# Designing a nanobody against a RelE/ParE family toxin

The target is a type II toxin-antitoxin system RelE/ParE family toxin from the Parcubacteria group.

Target sequence: MIHYSIHFTKRSEDDAVRLDSSILKRISVAIETKLSVDPVRFGKPLGYSLRYVRTLRIGDWRVLYQISRTTVIILTIRHRREGYGDLS

Starting nanobody, numbered sequentially along the chain: QVQLQESGGGLVQAGGSLRLSCAASERPKGLPGYGWFRQAPGREREFLAQIRWVSGNTYYAESVKDRTTISRDNAKNTVYLEMNNLNADDTGIYFCAASKKRDARRPSEYSYWGQGTQVTVSS

Modelled complex:
């Protein structure tokens, strides 16, 4: 079983620390149990124009990430209503 | 409202190790991490180490990095400090605090200070 290491960018770390603790806990558990185990299976490609970016849905929240070798790079954590315009 | 409580201090023999805990009553929202400081008698508080809450990334004072480890347990809201090869110069009060910013080294860049735990190194 391959285990992926998790890396937070400065952006995603800032996003995470501002979350309510209950939401952060749920997101952290999901990253550990899903993305560190099988980031291809549990997330979906975000779209054609945002190449190599995948999204994991946790309730009203989205974890945007990339996979690089055996590392999952967490790019940002955002509410579903925020859109993706600032990523392009 | 956020309260930090250090524990694990006491008397330690020279050459020994300290292992301290810092339990947080709740995570201070918006703050990136936790740090450990110490204060020897008659001296200013000295930065030892910082750990980022989310990433787990660590940052150490150069003077202690070779013998010091900071770690955390997210589930327990607890931060730990381990220091090996102690000597008399390590005697002091050890404090934990929440970091106001990334890579903070100065006491003014920290908040929610614990009350401290005394560590005394005997020869």
């Amino acid at each position: 079983m391959i285990h992926y290491s998790i890396h937070f960018t400065k952006r995603s770390e800032d996003d995470a620390v501002r979350l309510d603790s209950s939401i952060l806990k749920r997101i952290s558990v999901a990253i550990e149990t899903k993305l560190s185990v099988d980031p291809v299976r549990f997330g979906k490609p975000l779209g054609y124009s945002l190449r190599y970016v995948r999204t994991l849905r946790i309730g009203d929240w989205r974890v945007l990430y990339q996979i690089s070798r055996t590392t999952v790079i967490i790019l940002t954590i955002r509410h579903r209503r925020e859109g993706y315009g600032d990523l392009s | 409202q956020v309260q930090l409580q250090e524990s694990g201090g006491g008397l330690v023999q020279a050459g020994g190790s300290l292992r301290l805990s810092c339990a947080a009553s709740e995570r201070p929202k918006g703050l990136p991490g936790y740090g450990w400081f110490r204060q020897a008698p008659g001296r200013e508080r000295e930065f030892l180490a910082q750990i980022r809450w989310v990433s787990g990334n660590t940052y150490y004072a150069e003077s202690v990095k070779d013998r010091t480890t900071i770690s955390r347990d997210n589930a327990k809201n607890t931060v730990y400090l381990e220091m090996n090869n102690l000597n008399a110069d390590d005697t002091g009060i050890y404090f934990c605090a929440a970091s106001k910013k990334r890579d903070a080294r100065r006491p003014s860049e920290y908040s929610y200070w614990g009350q401290g735990t005394q560590v005394t190194v005997s020869s």

All structures and effects described here come from computational prediction, not from measurement.

## The three CDR loops

The first trial, K29L/V54Y/R102H, is predicted to impair binding severely. In the starting design, the nanobody's Lys29 and Arg102 form salt bridges, the first with target Asp20 and the second with target Glu13 and Asp14, while Val54 rests against target Phe8 and Ala16. The variant has no reliable docked position, perhaps because leucine and mostly neutral histidine give up that charge pairing.

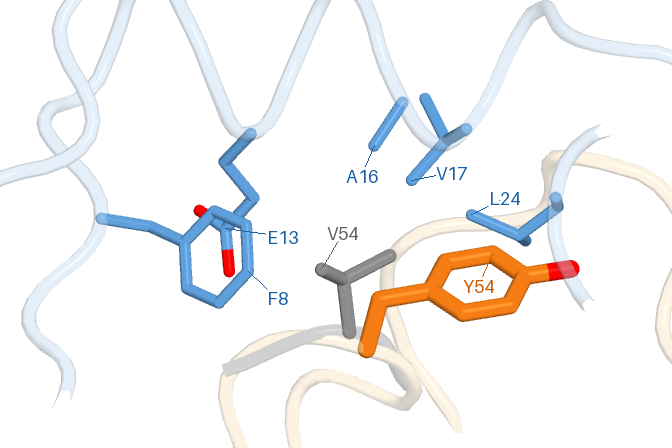
V54Y overlaid on the earlier pose near target Phe8 and Ala16, with the old side chain gray, the new one orange and target residues blue. Throughout, dashed lines are the polar contacts of just the one model drawn; the text counts only contacts that most of the models share.

R27Y/G30F/R102L is also predicted to bind far worse. The nanobody's Arg27 hydrogen-bonds to target Ser21 and the backbone of Val17 and Leu19, and Gly30 pairs its own backbone with that of Val17. Tyrosine cannot reproduce arginine's fan of hydrogen-bond donors, though without a dependable model of the complex the cause stays open.

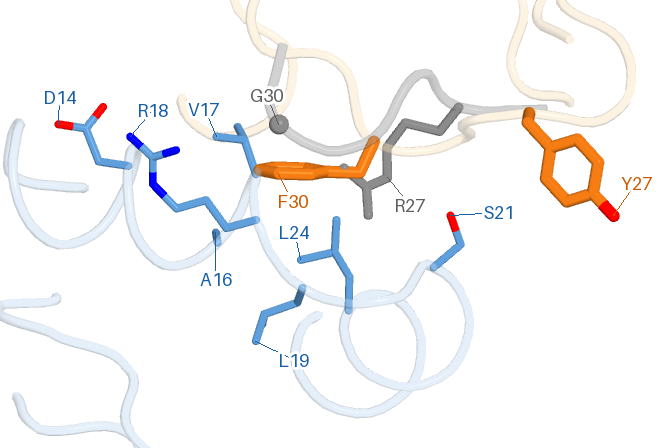
R27Y/G30F overlaid on the earlier pose, with target Val17, Leu19 and Ser21.

With G30I/R102W, the complex is predicted to be strongly destabilized, and its geometry becomes uncertain. Isoleucine adds a branched side chain where the two backbones meet, and tryptophan offers no charge to the target's Glu13 and Asp14. Either could be responsible.

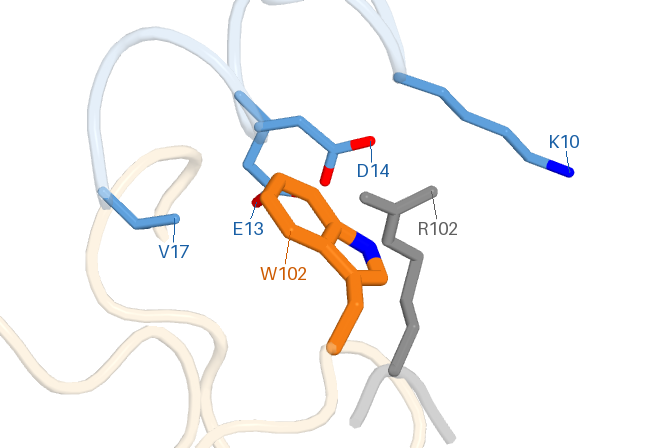
R102W overlaid on the earlier pose, with target Lys10, Glu13 and Asp14.

## CDR1 and CDR2 along the target helix

P32Y/S55N is predicted to improve binding. The nanobody's Pro32 only grazes target Val17, whereas Tyr32 lies against Glu13 and Val17 and hydrogen-bonds to Asp14. A ring tipped with a hydroxyl suits this mix of nonpolar and acidic surface. Asn55 loses the serine's hydrogen bond to target Glu13, so tyrosine is the likelier source of the gain, although it is not tested alone. Both mutations enter the template, the best design so far and the basis for subsequent trials.

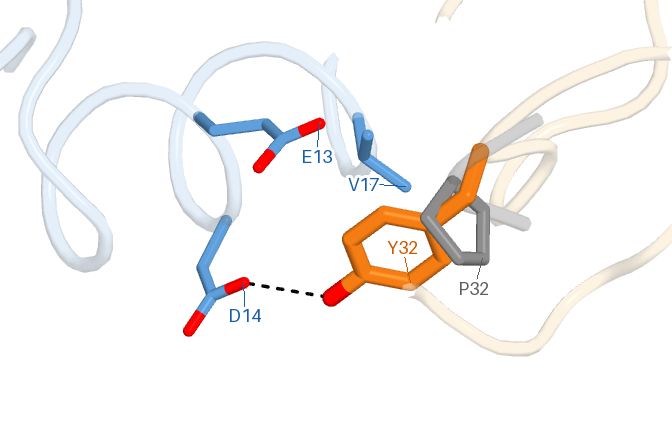
P32Y beside target Glu13, Asp14 and Val17.

Adding G30F/R52A is predicted to destabilize the complex badly. The template's Arg52 in CDR2 forms a salt bridge with target Glu13, which alanine cannot supply, and phenylalanine may crowd the backbone pairing at position 30. No trustworthy pose emerges to separate these possibilities.

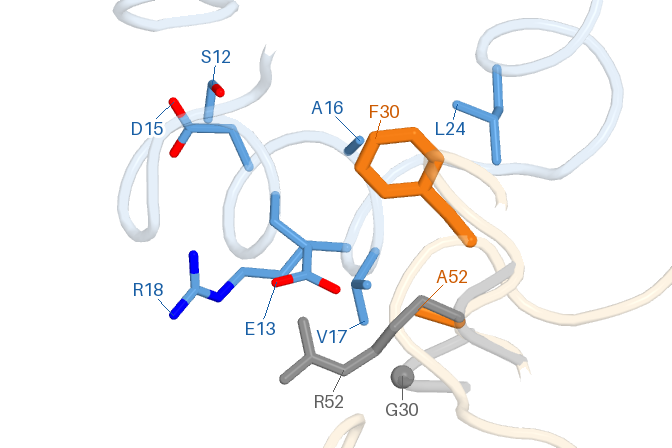
G30F/R52A overlaid on the earlier pose, with target Glu13 and Val17.

The R27K/L31V/Y32L variant is predicted to bind much worse, and it cannot be placed with confidence. Lysine keeps the charge at position 27 but lacks arginine's broad hydrogen-bonding head, while Leu32 has no hydroxyl for target Asp14. The nanobody's Leu31 only brushes target Val17, so it has less to lose directly.

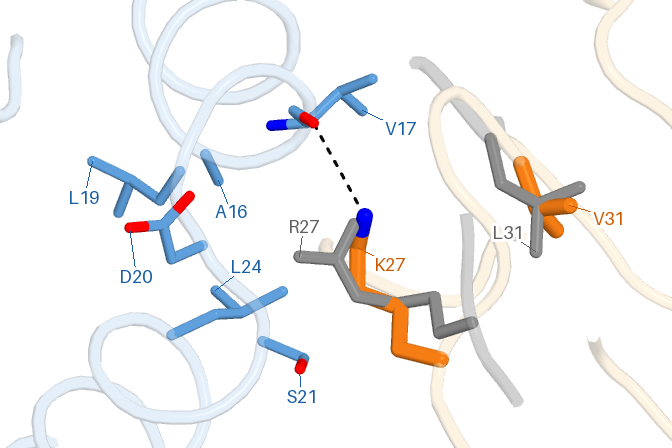
R27K/L31V with target Val17, Leu19 and Ser21.

K29L/G30R/G33S is predicted to impair binding greatly, leaving the docking unresolved. Leucine forfeits the salt bridge from the nanobody's Lys29 to target Asp20. Gly33 has no consistent contact with the target, but replacing two glycines could alter the shapes CDR1 can adopt.

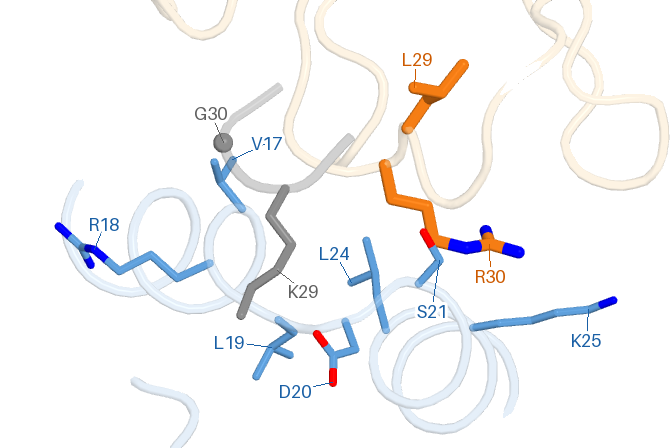
K29L/G30R overlaid on the earlier pose, with target Val17, Arg18 and Asp20.

For G30A/Y32F/R52Y, the prediction is again far worse binding, with no settled arrangement. The first two changes are small, adding a methyl group and removing a hydroxyl. That hydroxyl, however, is the tyrosine's link to target Asp14, and R52Y also removes a positive partner for target Glu13.

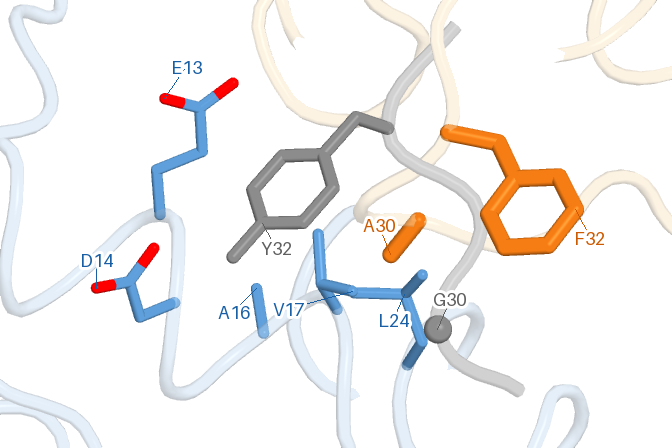
Y32F/G30A overlaid on the earlier pose, with target Glu13, Asp14 and Val17.

G30E/Y32W/V54G is predicted to destabilize the complex sharply. Glycine leaves no side chain to meet target Phe8 and Ala16, tryptophan changes the size and hydrogen-bonding geometry of the ring at 32, and glutamate adds charge at the backbone pairing. The pose is too uncertain to show which matters most.

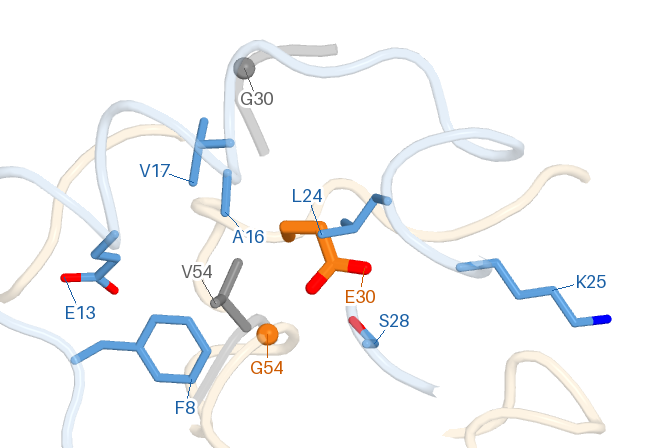
V54G/G30E overlaid on the earlier pose, with target Phe8, Ala16 and Val17.

Binding is predicted to be heavily impaired by R27L/Y32F/R102Y, which yields no credible docked structure. Leucine could in principle still touch target Leu24 as Arg27 does, but its side chain cannot hydrogen-bond. The other two mutations remove the nanobody's hydroxyl and positive charge facing target Asp14.

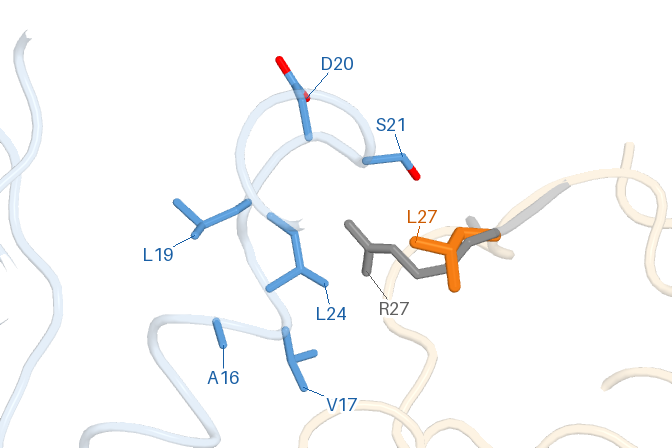
R27L overlaid on the earlier pose, with target Val17, Leu19, Ser21 and Leu24.

## The target's Asp20 loop and Phe8 strand

R27N/K29W is predicted to bind far worse. Asn27 still hydrogen-bonds to target Ser21, but loses the arginine's bonds to the Val17 and Leu19 backbone and its contact with Leu24. Trp29 bonds to the Leu19 backbone and leans on Asp20, with no salt bridge. Length at 27 and charge at 29 both appear valuable, though their contributions cannot be separated.

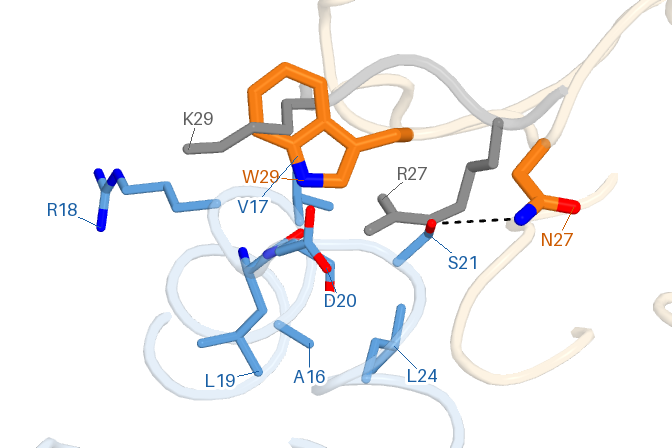
R27N/K29W with target Val17, Leu19, Asp20 and Ser21.

P28E/W53I/N55S is predicted to stabilize the complex. The nanobody's positions 28 and 53 make no lasting target contact before or after. The restored Ser55 sits against target Phe8, which asparagine only skims, and Arg27 gains a hydrogen bond to the backbone of target Asp20. Removing the neighbouring proline may let CDR1 settle differently, but the contacts do not establish which mutation helps. All three are carried into the template.

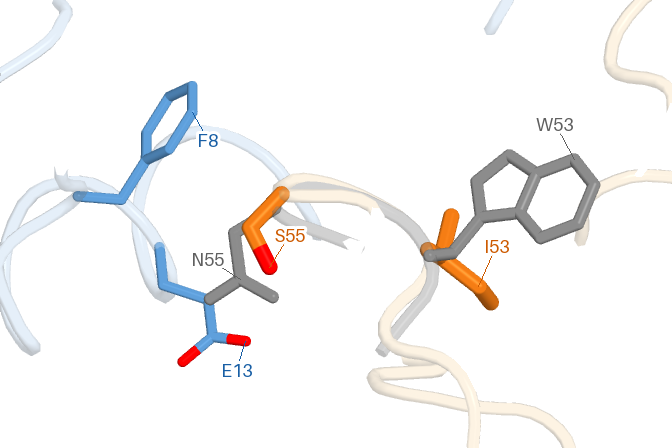
N55S/W53I with target Phe8 and Glu13.

## Around the target's Glu13, Asp14 and Val17

Y32G/R52G is predicted to impair binding drastically, and no convincing pose remains. The template's Tyr32 now covers target Glu13, Asp14 and Val17, with Arg52 also engaging Glu13. Two glycines strip away both side chains and probably loosen the loops as well.

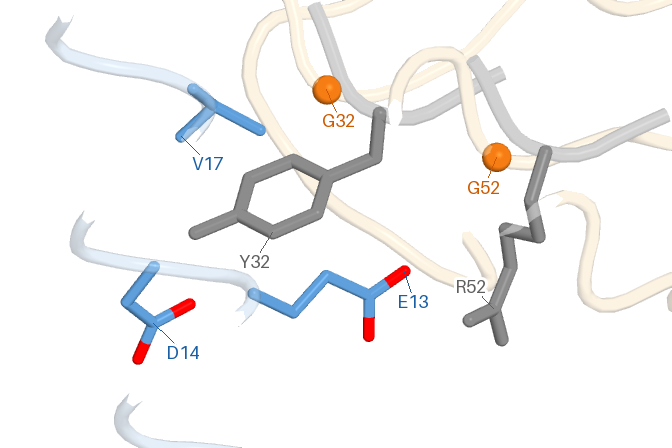
Y32G/R52G with target Glu13, Asp14 and Val17.

With R27N/Y32K, the nanobody is predicted to bind much worse, in an uncertain orientation. Asparagine is probably too short to span the arginine's contacts, as the earlier Asn27 variant suggests. Lysine could complement the target's acids, but lacks the tyrosine's flat face for covering target Val17.

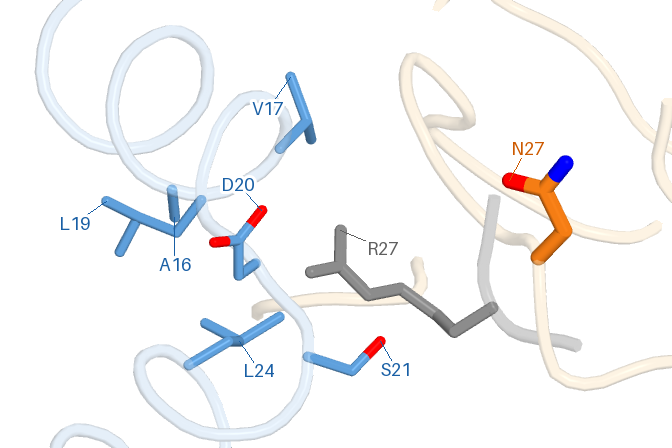
R27N overlaid on the earlier pose, with target Val17, Leu19, Asp20 and Ser21.

K29I/G30R/L31I is predicted to destabilize the complex, though less than the other setbacks so far. Ile29 keeps contact with target Arg18 but loses Leu19 and the Asp20 salt bridge, and Ile31 touches Val17 as lightly as leucine does. Arg30 preserves the backbone bond to Val17, so that bond does not require glycine, but it brings a like charge close to target Arg18. The unchanged Arg27 also loses its bonds to target Asp20 and Ser21, suggesting that the loop has shifted.

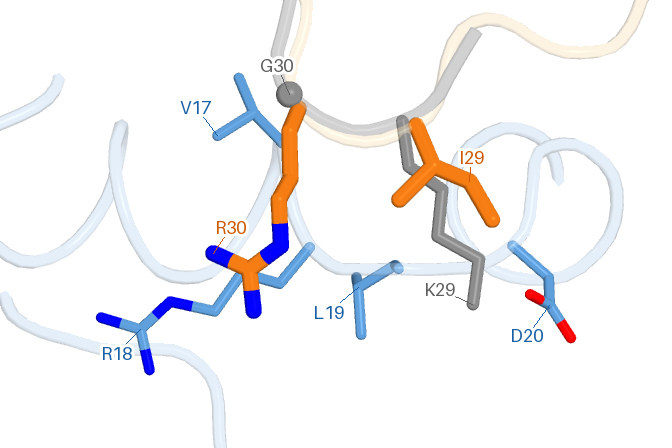
K29I/G30R with target Val17, Arg18, Leu19 and Asp20.

Y32R/R102P is predicted to impair binding severely. Arg32 forms a salt bridge with target Asp14 and still touches Val17, but no longer covers Glu13. Pro102 makes no sustained contact, giving up the arginine's salt bridges to target Glu13 and Asp14 and its contact with Lys10. Arg27 also loses its bond to the target's Asp20 backbone. The new charge pair apparently cannot offset these losses.

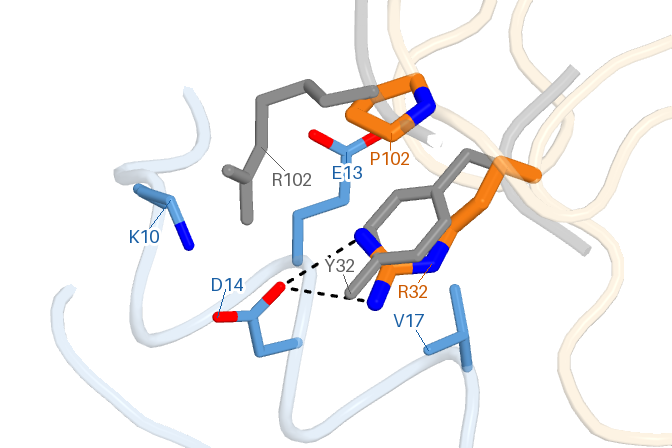
Y32R/R102P with target Lys10, Glu13, Asp14 and Val17.

The complex is predicted to be greatly destabilized by Y32F/S55R/R102K. Phe32 retains contact with target Glu13 and Val17 but loses Asp14, while Lys102 bridges to Asp14 and no longer to Glu13. Arg55 gains a hydrogen bond to the target's Phe8 backbone and touches Glu13, yet Arg27 again lets go of Asp20. Even the conservative swaps here shed polar contacts, which may explain the decline.

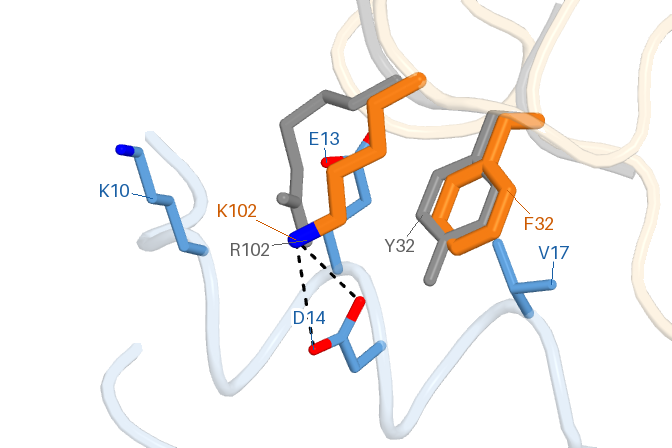
Y32F/R102K with target Lys10, Glu13, Asp14 and Val17.

Y32R/R52Q/S55L is predicted to bind far worse, with no well-defined placement on the target. Glutamine can hydrogen-bond but cannot replace the salt bridge from the nanobody's Arg52 to target Glu13. The variant also gives up the ring at 32 and puts a larger side chain beside target Phe8.

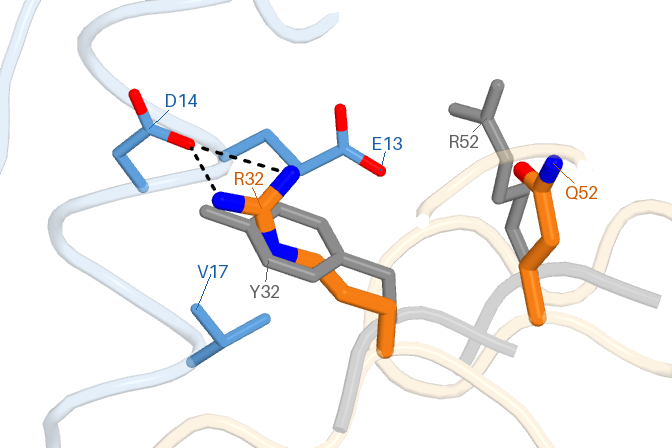
Y32R/R52Q with target Glu13, Asp14 and Val17.

G30N/V54D is predicted to impair binding markedly, and the pose is again unreliable. Aspartate replaces a valine that sits against the nonpolar Phe8 and Ala16 of the target, where burying a charge would probably be costly. Asparagine at 30 may contribute too.

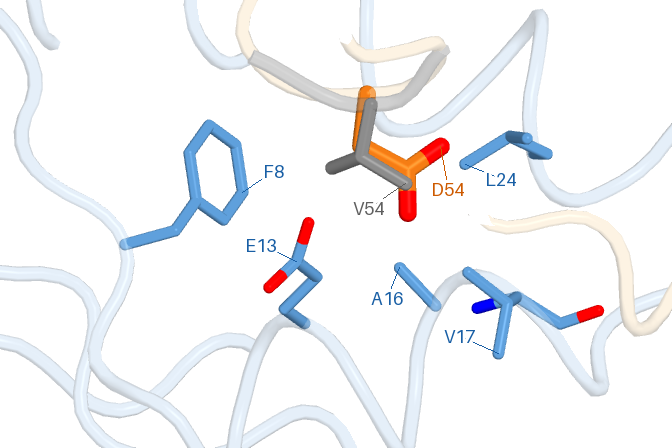
V54D overlaid on the earlier pose, with target Phe8, Glu13 and Ala16.

## What the predictions favor

The best design overall is the template produced by P28E/W53I/N55S. It differs from the start by P28E/P32Y/W53I, with position 55 back to serine. It is predicted to bind far better than the starting nanobody, and its modelled interface is confident.

Final sequence: QVQLQESGGGLVQAGGSLRLSCAASEREKGLYGYGWFRQAPGREREFLAQIRIVSGNTYYAESVKDRTTISRDNAKNTVYLEMNNLNADDTGIYFCAASKKRDARRPSEYSYWGQGTQVTVSS

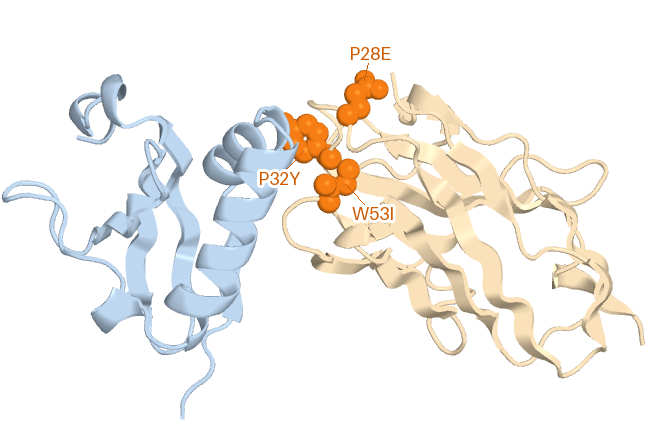
The whole final complex, with the target pale blue, the nanobody pale orange and the side chains that differ from the start as orange spheres.

Every trial changes several residues, so preferences at single positions are inferences. At the target's acidic Glu13 and Asp14, the predictions favor arginines at nanobody positions 52 and 102, together with a tyrosine at 32 that covers Val17 and hydrogen-bonds to Asp14.

Along the target's stretch from Val17 to Leu24, they favor arginine at 27 for its reach and hydrogen bonds, lysine at 29 to pair with Asp20, and glycine at 30 where the backbones meet. Near target Phe8 and Ala16, they favor a compact nonpolar valine at 54 and a small serine at 55.

The changes to avoid are trading these positive charges for neutral side chains, removing the ring or hydroxyl at 32, and placing a positive charge beside target Arg18 or an acid against Phe8. Even lysine in place of arginine appears only in variants predicted to bind far worse. The predicted gains come from designs that keep the charged anchors and vary the lightly engaged positions around them.